Designing a minibinder against a bacterial ArsR-type helix-turn-helix protein

This site asks a binder to satisfy charged, polar and nonpolar groups at close quarters. It lies on a bacterial HTH arsR-type domain-containing protein, where helices, strands and loops bring lysine and arginine together with side-chain amides, serine hydroxyls and patches of hydrocarbon. Covering the hydrocarbon is generally favorable, but any polar group buried along with it needs a partner to replace the water it loses.

Target sequence: MNKETATHVFESLASGVRLDIYRLLVKAGLEGMVAGKIASTLAIAPNNLSFHLKAMTHAGLLSVVQEGRFQRYRANIPLMLELIAFLTEECCSGHPEQCASLRSASSCSPALLPTLDLPTPCDCKD

Starting minibinder, 90 residues: SPRSRRLIRRVIRRGLEIFREIFEEFLKKNPEVFEELEERLEGVDDLDKIFDIFAEFAKKVLELDPKLQDNFNAFVVNLQYLDEQAEKNQ

Backbone model:
Amino acid sequence: MNKETATHVFESLASGVRLDIYRLLVKAGLEGMVAGKIASTLAIAPNNLSFHLKAMTHAGLLSVVQEGRFQRYRANIPLMLELIAFLTEECCSGHPEQCASLRSASSCSPALLPTLDLPTPCDCKD
Amino acid sequence: SPRSRRLIRRVIRRGLEIFREIFEEFLKKNPEVFEELEERLEGVDDLDKIFDIFAEFAKKVLELDPKLQDNFNAFVVNLQYLDEQAEKNQ
Repeated sequence: MNKETATHVFESLASGVRLDIYRLLVKAGLEGMVAGKIASTLAIAPNNLSFHLKAMTHAGLLSVVQEGRFQRYRANIPLMLELIAFLTEECCSGHPEQCASLRSASSCSPALLPTLDLPTPCDCKD
Repeated sequence: SPRSRRLIRRVIRRGLEIFREIFEEFLKKNPEVFEELEERLEGVDDLDKIFDIFAEFAKKVLELDPKLQDNFNAFVVNLQYLDEQAEKNQ
């Protein structure tokens, strides 16, 4: 991931409504959720939801699959993992012990956190 | 039942309003598509069939004018929301 891609992701997520949509779809996991259910669950007007779903899909945050007469959306979880890796790359100027207490206090799954031991920049070590 | 018939009429009316609004410019050039949609909905008393007919016609619009992908997506979101609301009110 590069700086330009990371910036676009942040710009697309800089909305309370879009954060709600994204987190709902992360919670839905691999199953995802059809657009009508997203609208009813979040109490978002359908035209407003359609606008956000278009923008988020274009930014790569979501994927969509046609299922008969419906469209099913899923969060792009791999993109989020890449963003976390990009932000935490080369943490603490090579002093990972300075982050160790923050890592252990995190509610984030260890599988989603990058390793603090170099030279492994990838955080996808499940 | 009288309640079911009122729900069906409301869904058809609302679906037609949404379809006309979203595809307004396309329908100015292709008015026969809306007339055909209205004919296909005549006498239909099954909500699943009604929603399938609306989806079919939205796909027809997209096939005739692929530039309308955004309009198609907006219609699908509205249609699915209408479907969700109809199921809660049965």

The binder meets the target through its helices 3 and 4. Each step makes one substitution in the template, meaning the best design so far, and only a substitution that ranks better is carried forward. All structures and outcomes here are computed, not measured, and come from assessing the interface of each predicted complex.

1. V76→R replaces a valine in the binder's helix 4 that rests against target Q71. The variant ranks worse than the starting design. It cannot be placed on the target with confidence, so the arginine's contacts are unknown; a long cation may be unwelcome so near target R69.

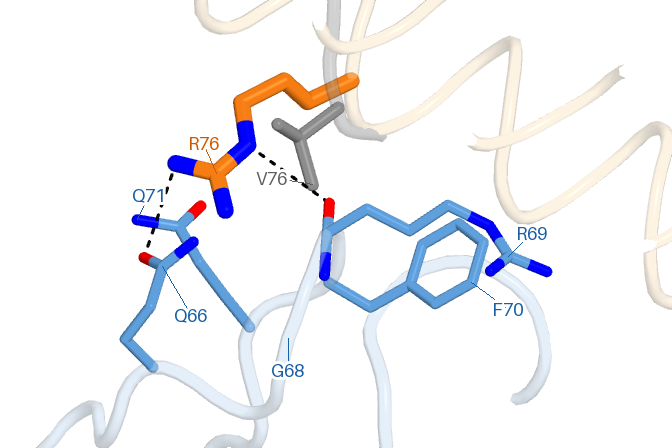
V76→R, with the old side chain in gray, the new one in orange, and target Q66, G68, R69, F70 and Q71 in blue. In every panel, a dashed line is a polar contact in that particular model; the text goes by what most predictions agree on, which may be fewer bonds.

2. N73→D puts a charge on a helix 4 residue that hydrogen-bonds to target Q71. The ranking is essentially unchanged, and N73 stays. The aspartate only grazes target S50, K54 and Q71, so either the hydrogen bond is worth little here or a weak attraction to K54 offsets its loss.

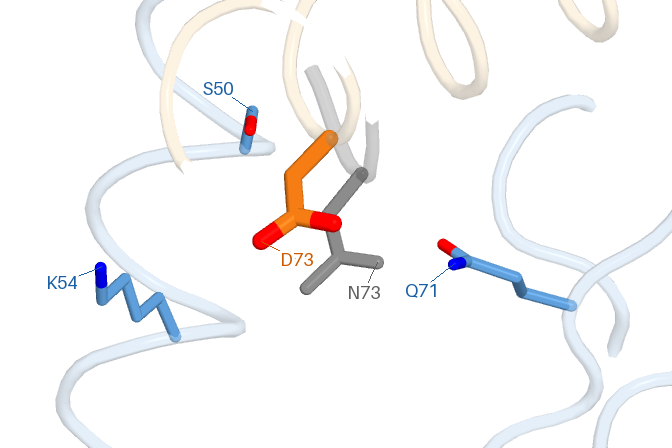
N73→D beside target S50, K54 and Q71.

3. Q80→E turns an amide into a carboxylate where helix 4 lies against target G36 and F70. This is a predicted gain, and E80 enters the template. The glutamate hydrogen-bonds to the backbone of target A35, G36 and Q71 while contacting A35 and F70. Backbone NH groups are good partners for a carboxylate, particularly at the start of a helix, which probably explains the advantage over a glutamine of similar shape.

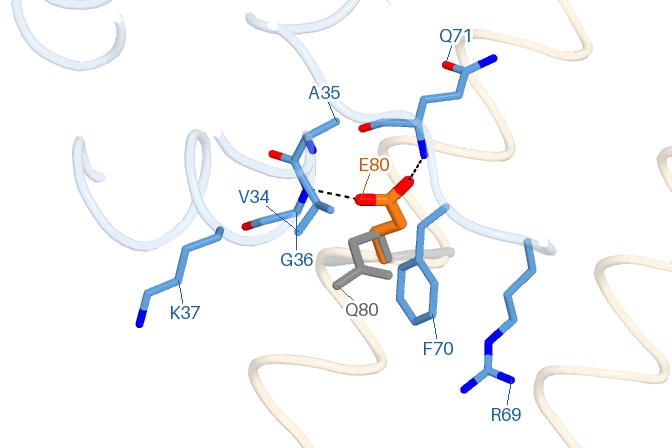
Q80→E among target residues including A35, G36, F70 and Q71.

4. E80→F exchanges that glutamate, with its bonds to the target backbone, for an aromatic ring. A large predicted loss follows. No reliable binding arrangement emerges, plausibly because the ring is bulkier and cannot take over the hydrogen bonds.

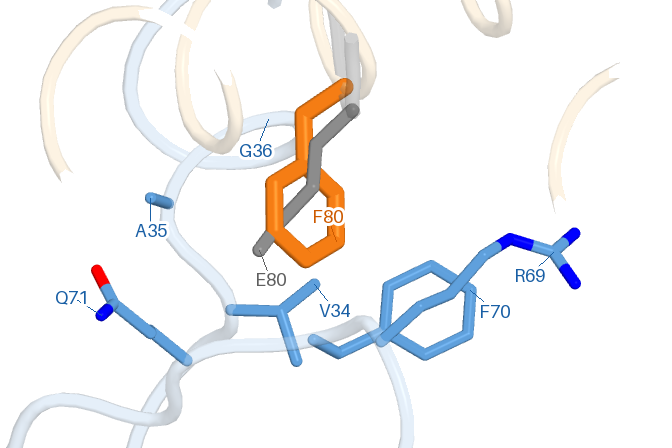
E80→F laid onto the earlier design's pose, near target A35, G36, F70 and Q71.

5. N73→D is made again, now with E80 present and the asparagine still bonded to target Q71. This time the design ranks worse. The aspartate retains only a faint contact with target S50. Unlike in step 2, it does not reach K54, so perhaps nothing compensates for the lost bond, although such weak contacts make this a tentative reading.

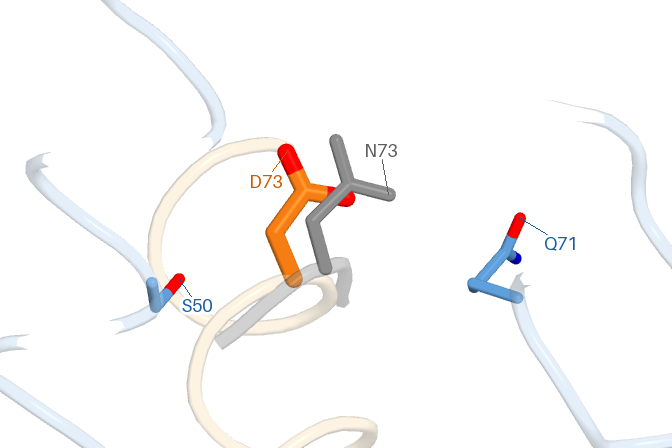
N73→D with target S50 and Q71.

6. V77→W enlarges a helix 4 valine nestled among target A35, P46 and S50. The variant ranks far worse. Its position on the target becomes uncertain, suggesting that a space suited to valine cannot hold an indole without displacing the helix.

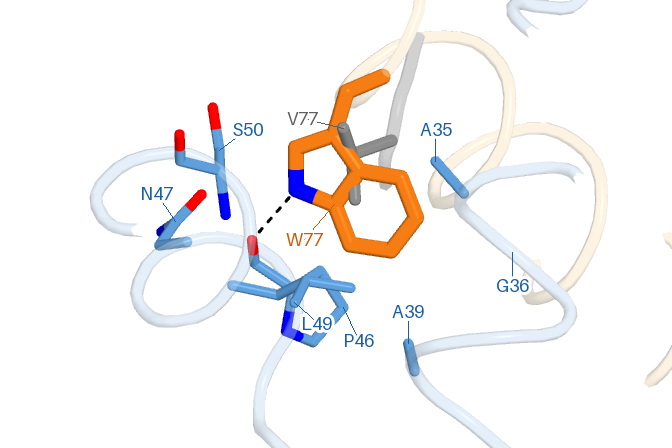
V77→W amid target residues including A35, P46, L49 and S50.

7. F72→Y adds a hydroxyl to a helix 4 ring that just brushes target Q71. The design ranks better, and Y72 joins E80 in the template. The tyrosine makes light contact with target Q66 as well as Q71. A hydroxyl may suit these amide neighbors, but the contacts are too slight to explain the gain firmly.

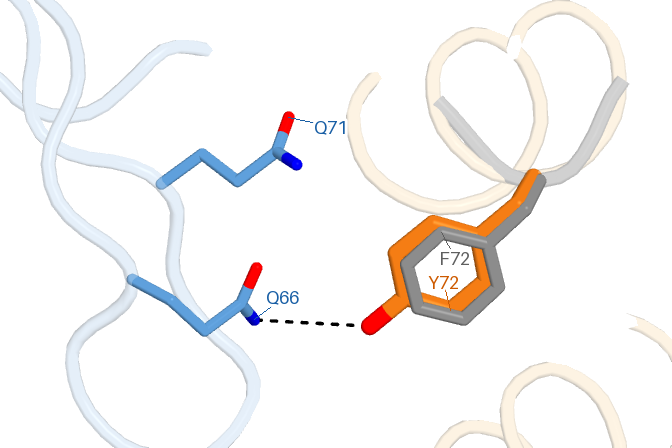
F72→Y next to target Q66 and Q71.

8. D52→Y replaces a helix 3 aspartate that forms a salt bridge with target R69. The result is a predicted loss. Tyrosine hardly meets R69, and both the salt bridge from binder D48 to R69 and the backbone hydrogen bond from binder A74 to target S50 disappear. The aspartate seems to help seat the binder beyond its own contact.

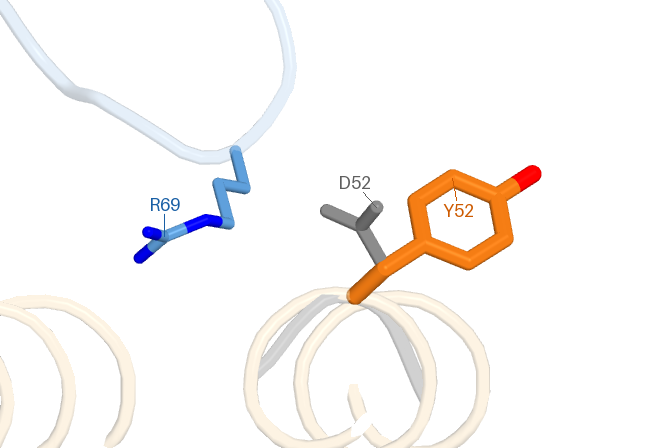
D52→Y alongside target R69.

9. Y72→L puts a branched aliphatic side chain in place of the binder ring that skims target Q66 and Q71. It ranks far worse than the template. Leucine finds no lasting target contact, and binder A55 comes away from target R69. The ring may help position helices 3 and 4 together, an indirect role its light contacts would not reveal.

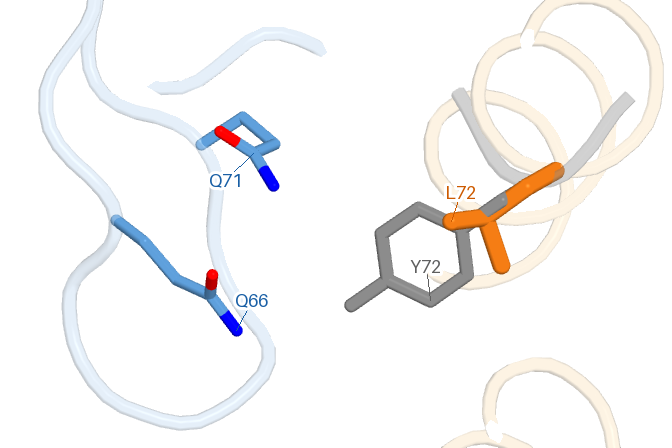
Y72→L near target Q66 and Q71.

10. E80→Y offers a phenol where the binder's glutamate bonds to the backbone of target A35, G36 and Q71. The predicted loss is large. As with phenylalanine, the complex has no dependable geometry, so a hydroxyl on a bulky ring appears unable to stand in for the carboxylate.

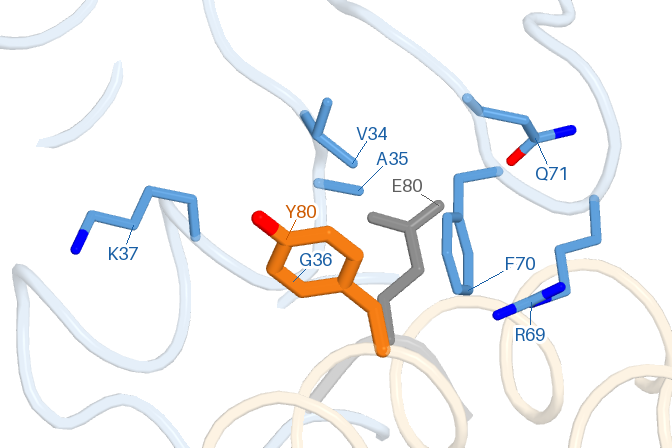
E80→Y with target residues including A35, G36, F70 and Q71.

11. Q85→I makes a helix 4 position hydrophobic where glutamine only glances off target S40. There is no appreciable change, and the template keeps Q85. Isoleucine has no persistent partner on the target, consistent with a position at the fringe of the interface.

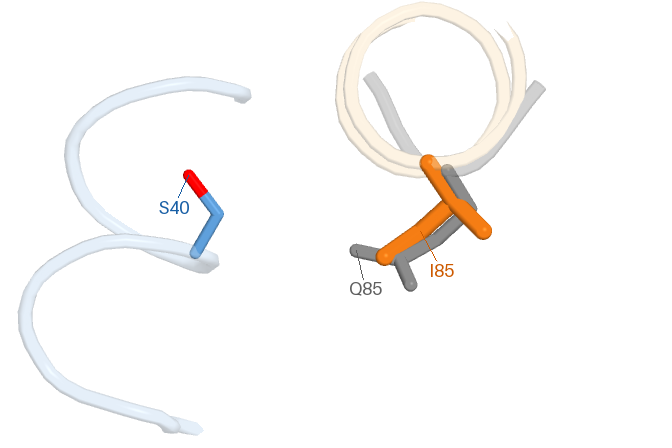
Q85→I beside target S40.

12. V77→F introduces a phenyl ring at the binder valine, which now sits against target A35, P46, L49 and S50. This brings a large predicted loss. The binder again cannot be placed reliably. Since phenylalanine and tryptophan are both hydrophobic, excess size is the likeliest shared problem.

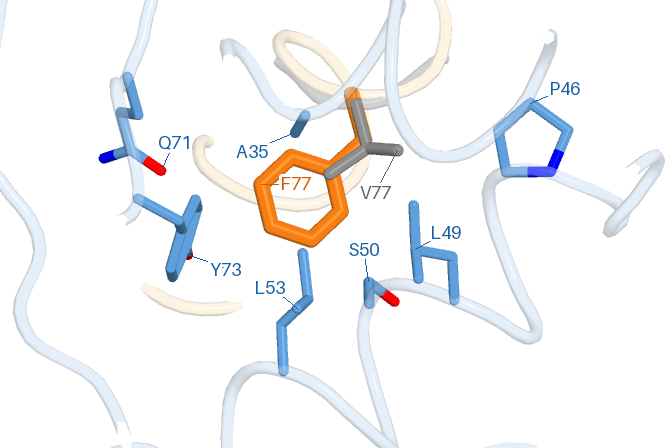
V77→F among target residues including A35, P46, L49 and S50.

13. Y72→H substitutes a smaller, more polar ring for the binder tyrosine lightly touching target Q66 and Q71. The variant ranks worse, though by less than the leucine variant. Histidine holds no stable target contact. Taken together, the variants suggest that position 72 prefers a large aromatic ring, a need histidine only partly meets.

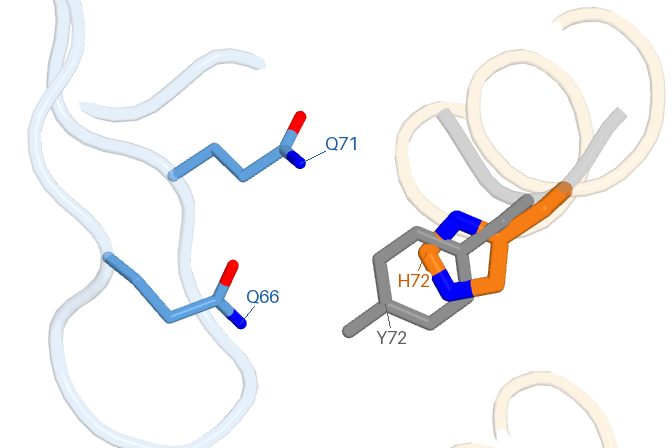
Y72→H with target Q66 and Q71.

14. E84→T shortens and neutralizes a helix 4 residue in marginal contact with target G36, K37 and S40. The outcome is a predicted loss. Threonine still grazes G36 and S40 but misses K37, and the backbone bond from binder A74 to target S50 is lost. Weaker attraction to the lysine and threonine's lower helix propensity could both contribute.

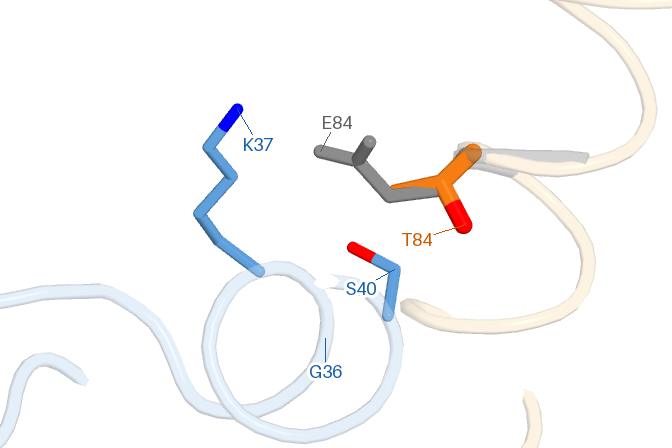
E84→T near target G36, K37 and S40.

15. N78→K lengthens a helix 4 side chain that leans on target P46 and hydrogen-bonds to target N47. The design ranks far worse. Lysine keeps both interactions, so the contacts do not explain the result. Added positive charge facing an already basic site is one possible cause.

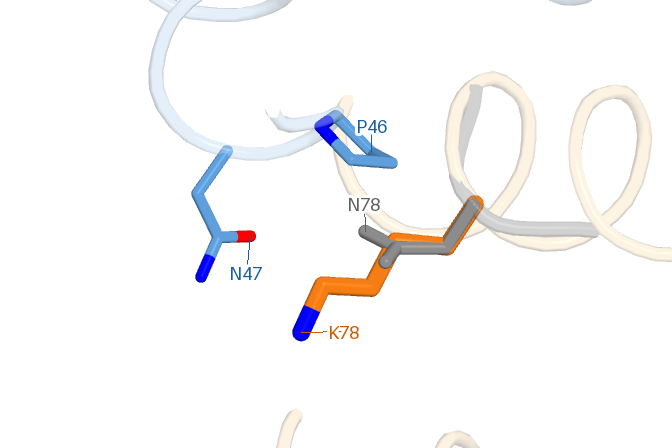
N78→K beside target P46 and N47.

16. D83→E adds a methylene to a helix 4 acid that is salt-bridged to target R69. A predicted gain results, and E83 is carried forward. Glutamate preserves the bridge and also settles against target F70, so its extra reach probably adds packing without sacrificing the charge pair.

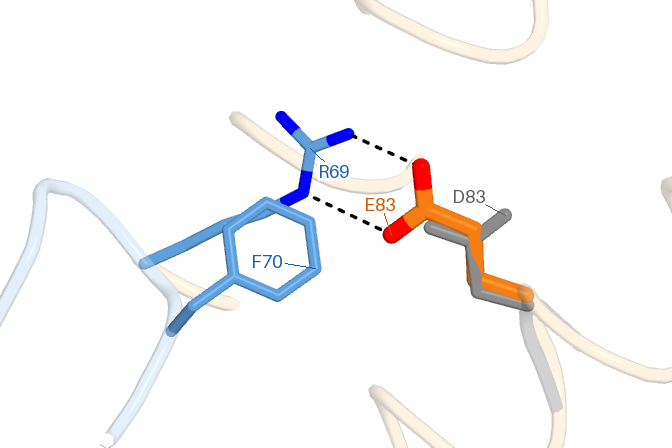
D83→E with target R69 and F70.

17. F51→M swaps a helix 3 ring lying against target R69 for a flexible thioether. The two designs rank about level, and F51 remains. Methionine also covers R69, although binder E83 loses its contact with target F70. Nonpolar bulk may be enough at position 51, and the F70 contact may not be the whole reason for the gain in step 16.

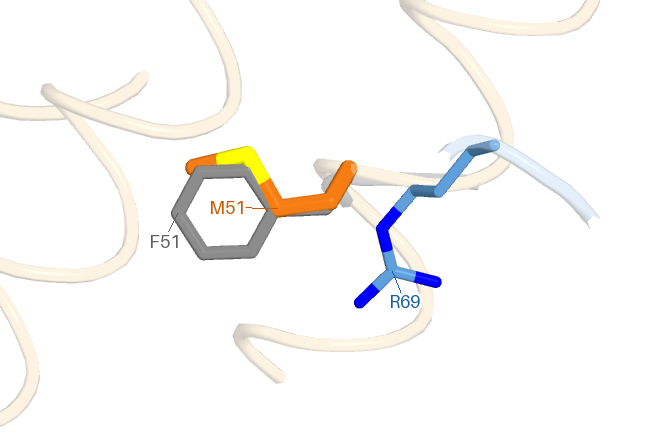
F51→M alongside target R69.

The best design overall carries Q80→E, F72→Y and D83→E. It ranks far better than the start, and its interface is predicted with confidence.

Final sequence: SPRSRRLIRRVIRRGLEIFREIFEEFLKKNPEVFEELEERLEGVDDLDKIFDIFAEFAKKVLELDPKLQDNYNAFVVNLEYLEEQAEKNQ

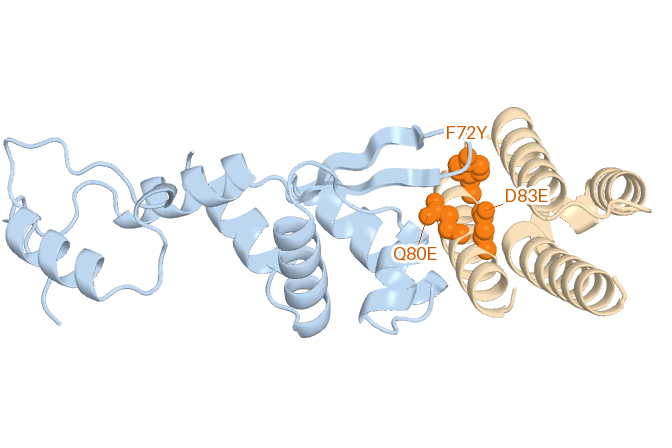
The whole final complex, with the target in pale blue, the binder in pale orange and the side chains that differ from the start as orange spheres.

The predictions favor a binder whose helix 4 fits closely at positions 77 and 80. Position 77 suits a small hydrophobic side chain, valine, against target A35, P46, L49 and S50. Position 80 suits glutamate, which engages the backbone of target A35, G36 and Q71. Around these, the preferred binder residues are valine at 76, neutral asparagines at 73 and 78 to bond with target Q71 and N47 respectively, and tyrosine at 72, despite its sparse contacts.

They also favor acids facing the target's basic residues. Target R69 pairs with binder D48, D52 and E83 and is flanked by binder F51 and A55, with methionine tolerated at 51. In the final model, binder E84 pairs with target K37 and binder D70 with target K54, while binder Y81 covers target A39, S40 and P46. Binder positions 48, 55, 70 and 81 are untested, and 85 accepts isoleucine with little effect. The changes to avoid, according to the predictions, are aromatic rings at 77 or 80, positive charges at 76 or 78, aspartate at 73 alongside E80, leucine or histidine at 72, and loss of the acids at 52 or 84.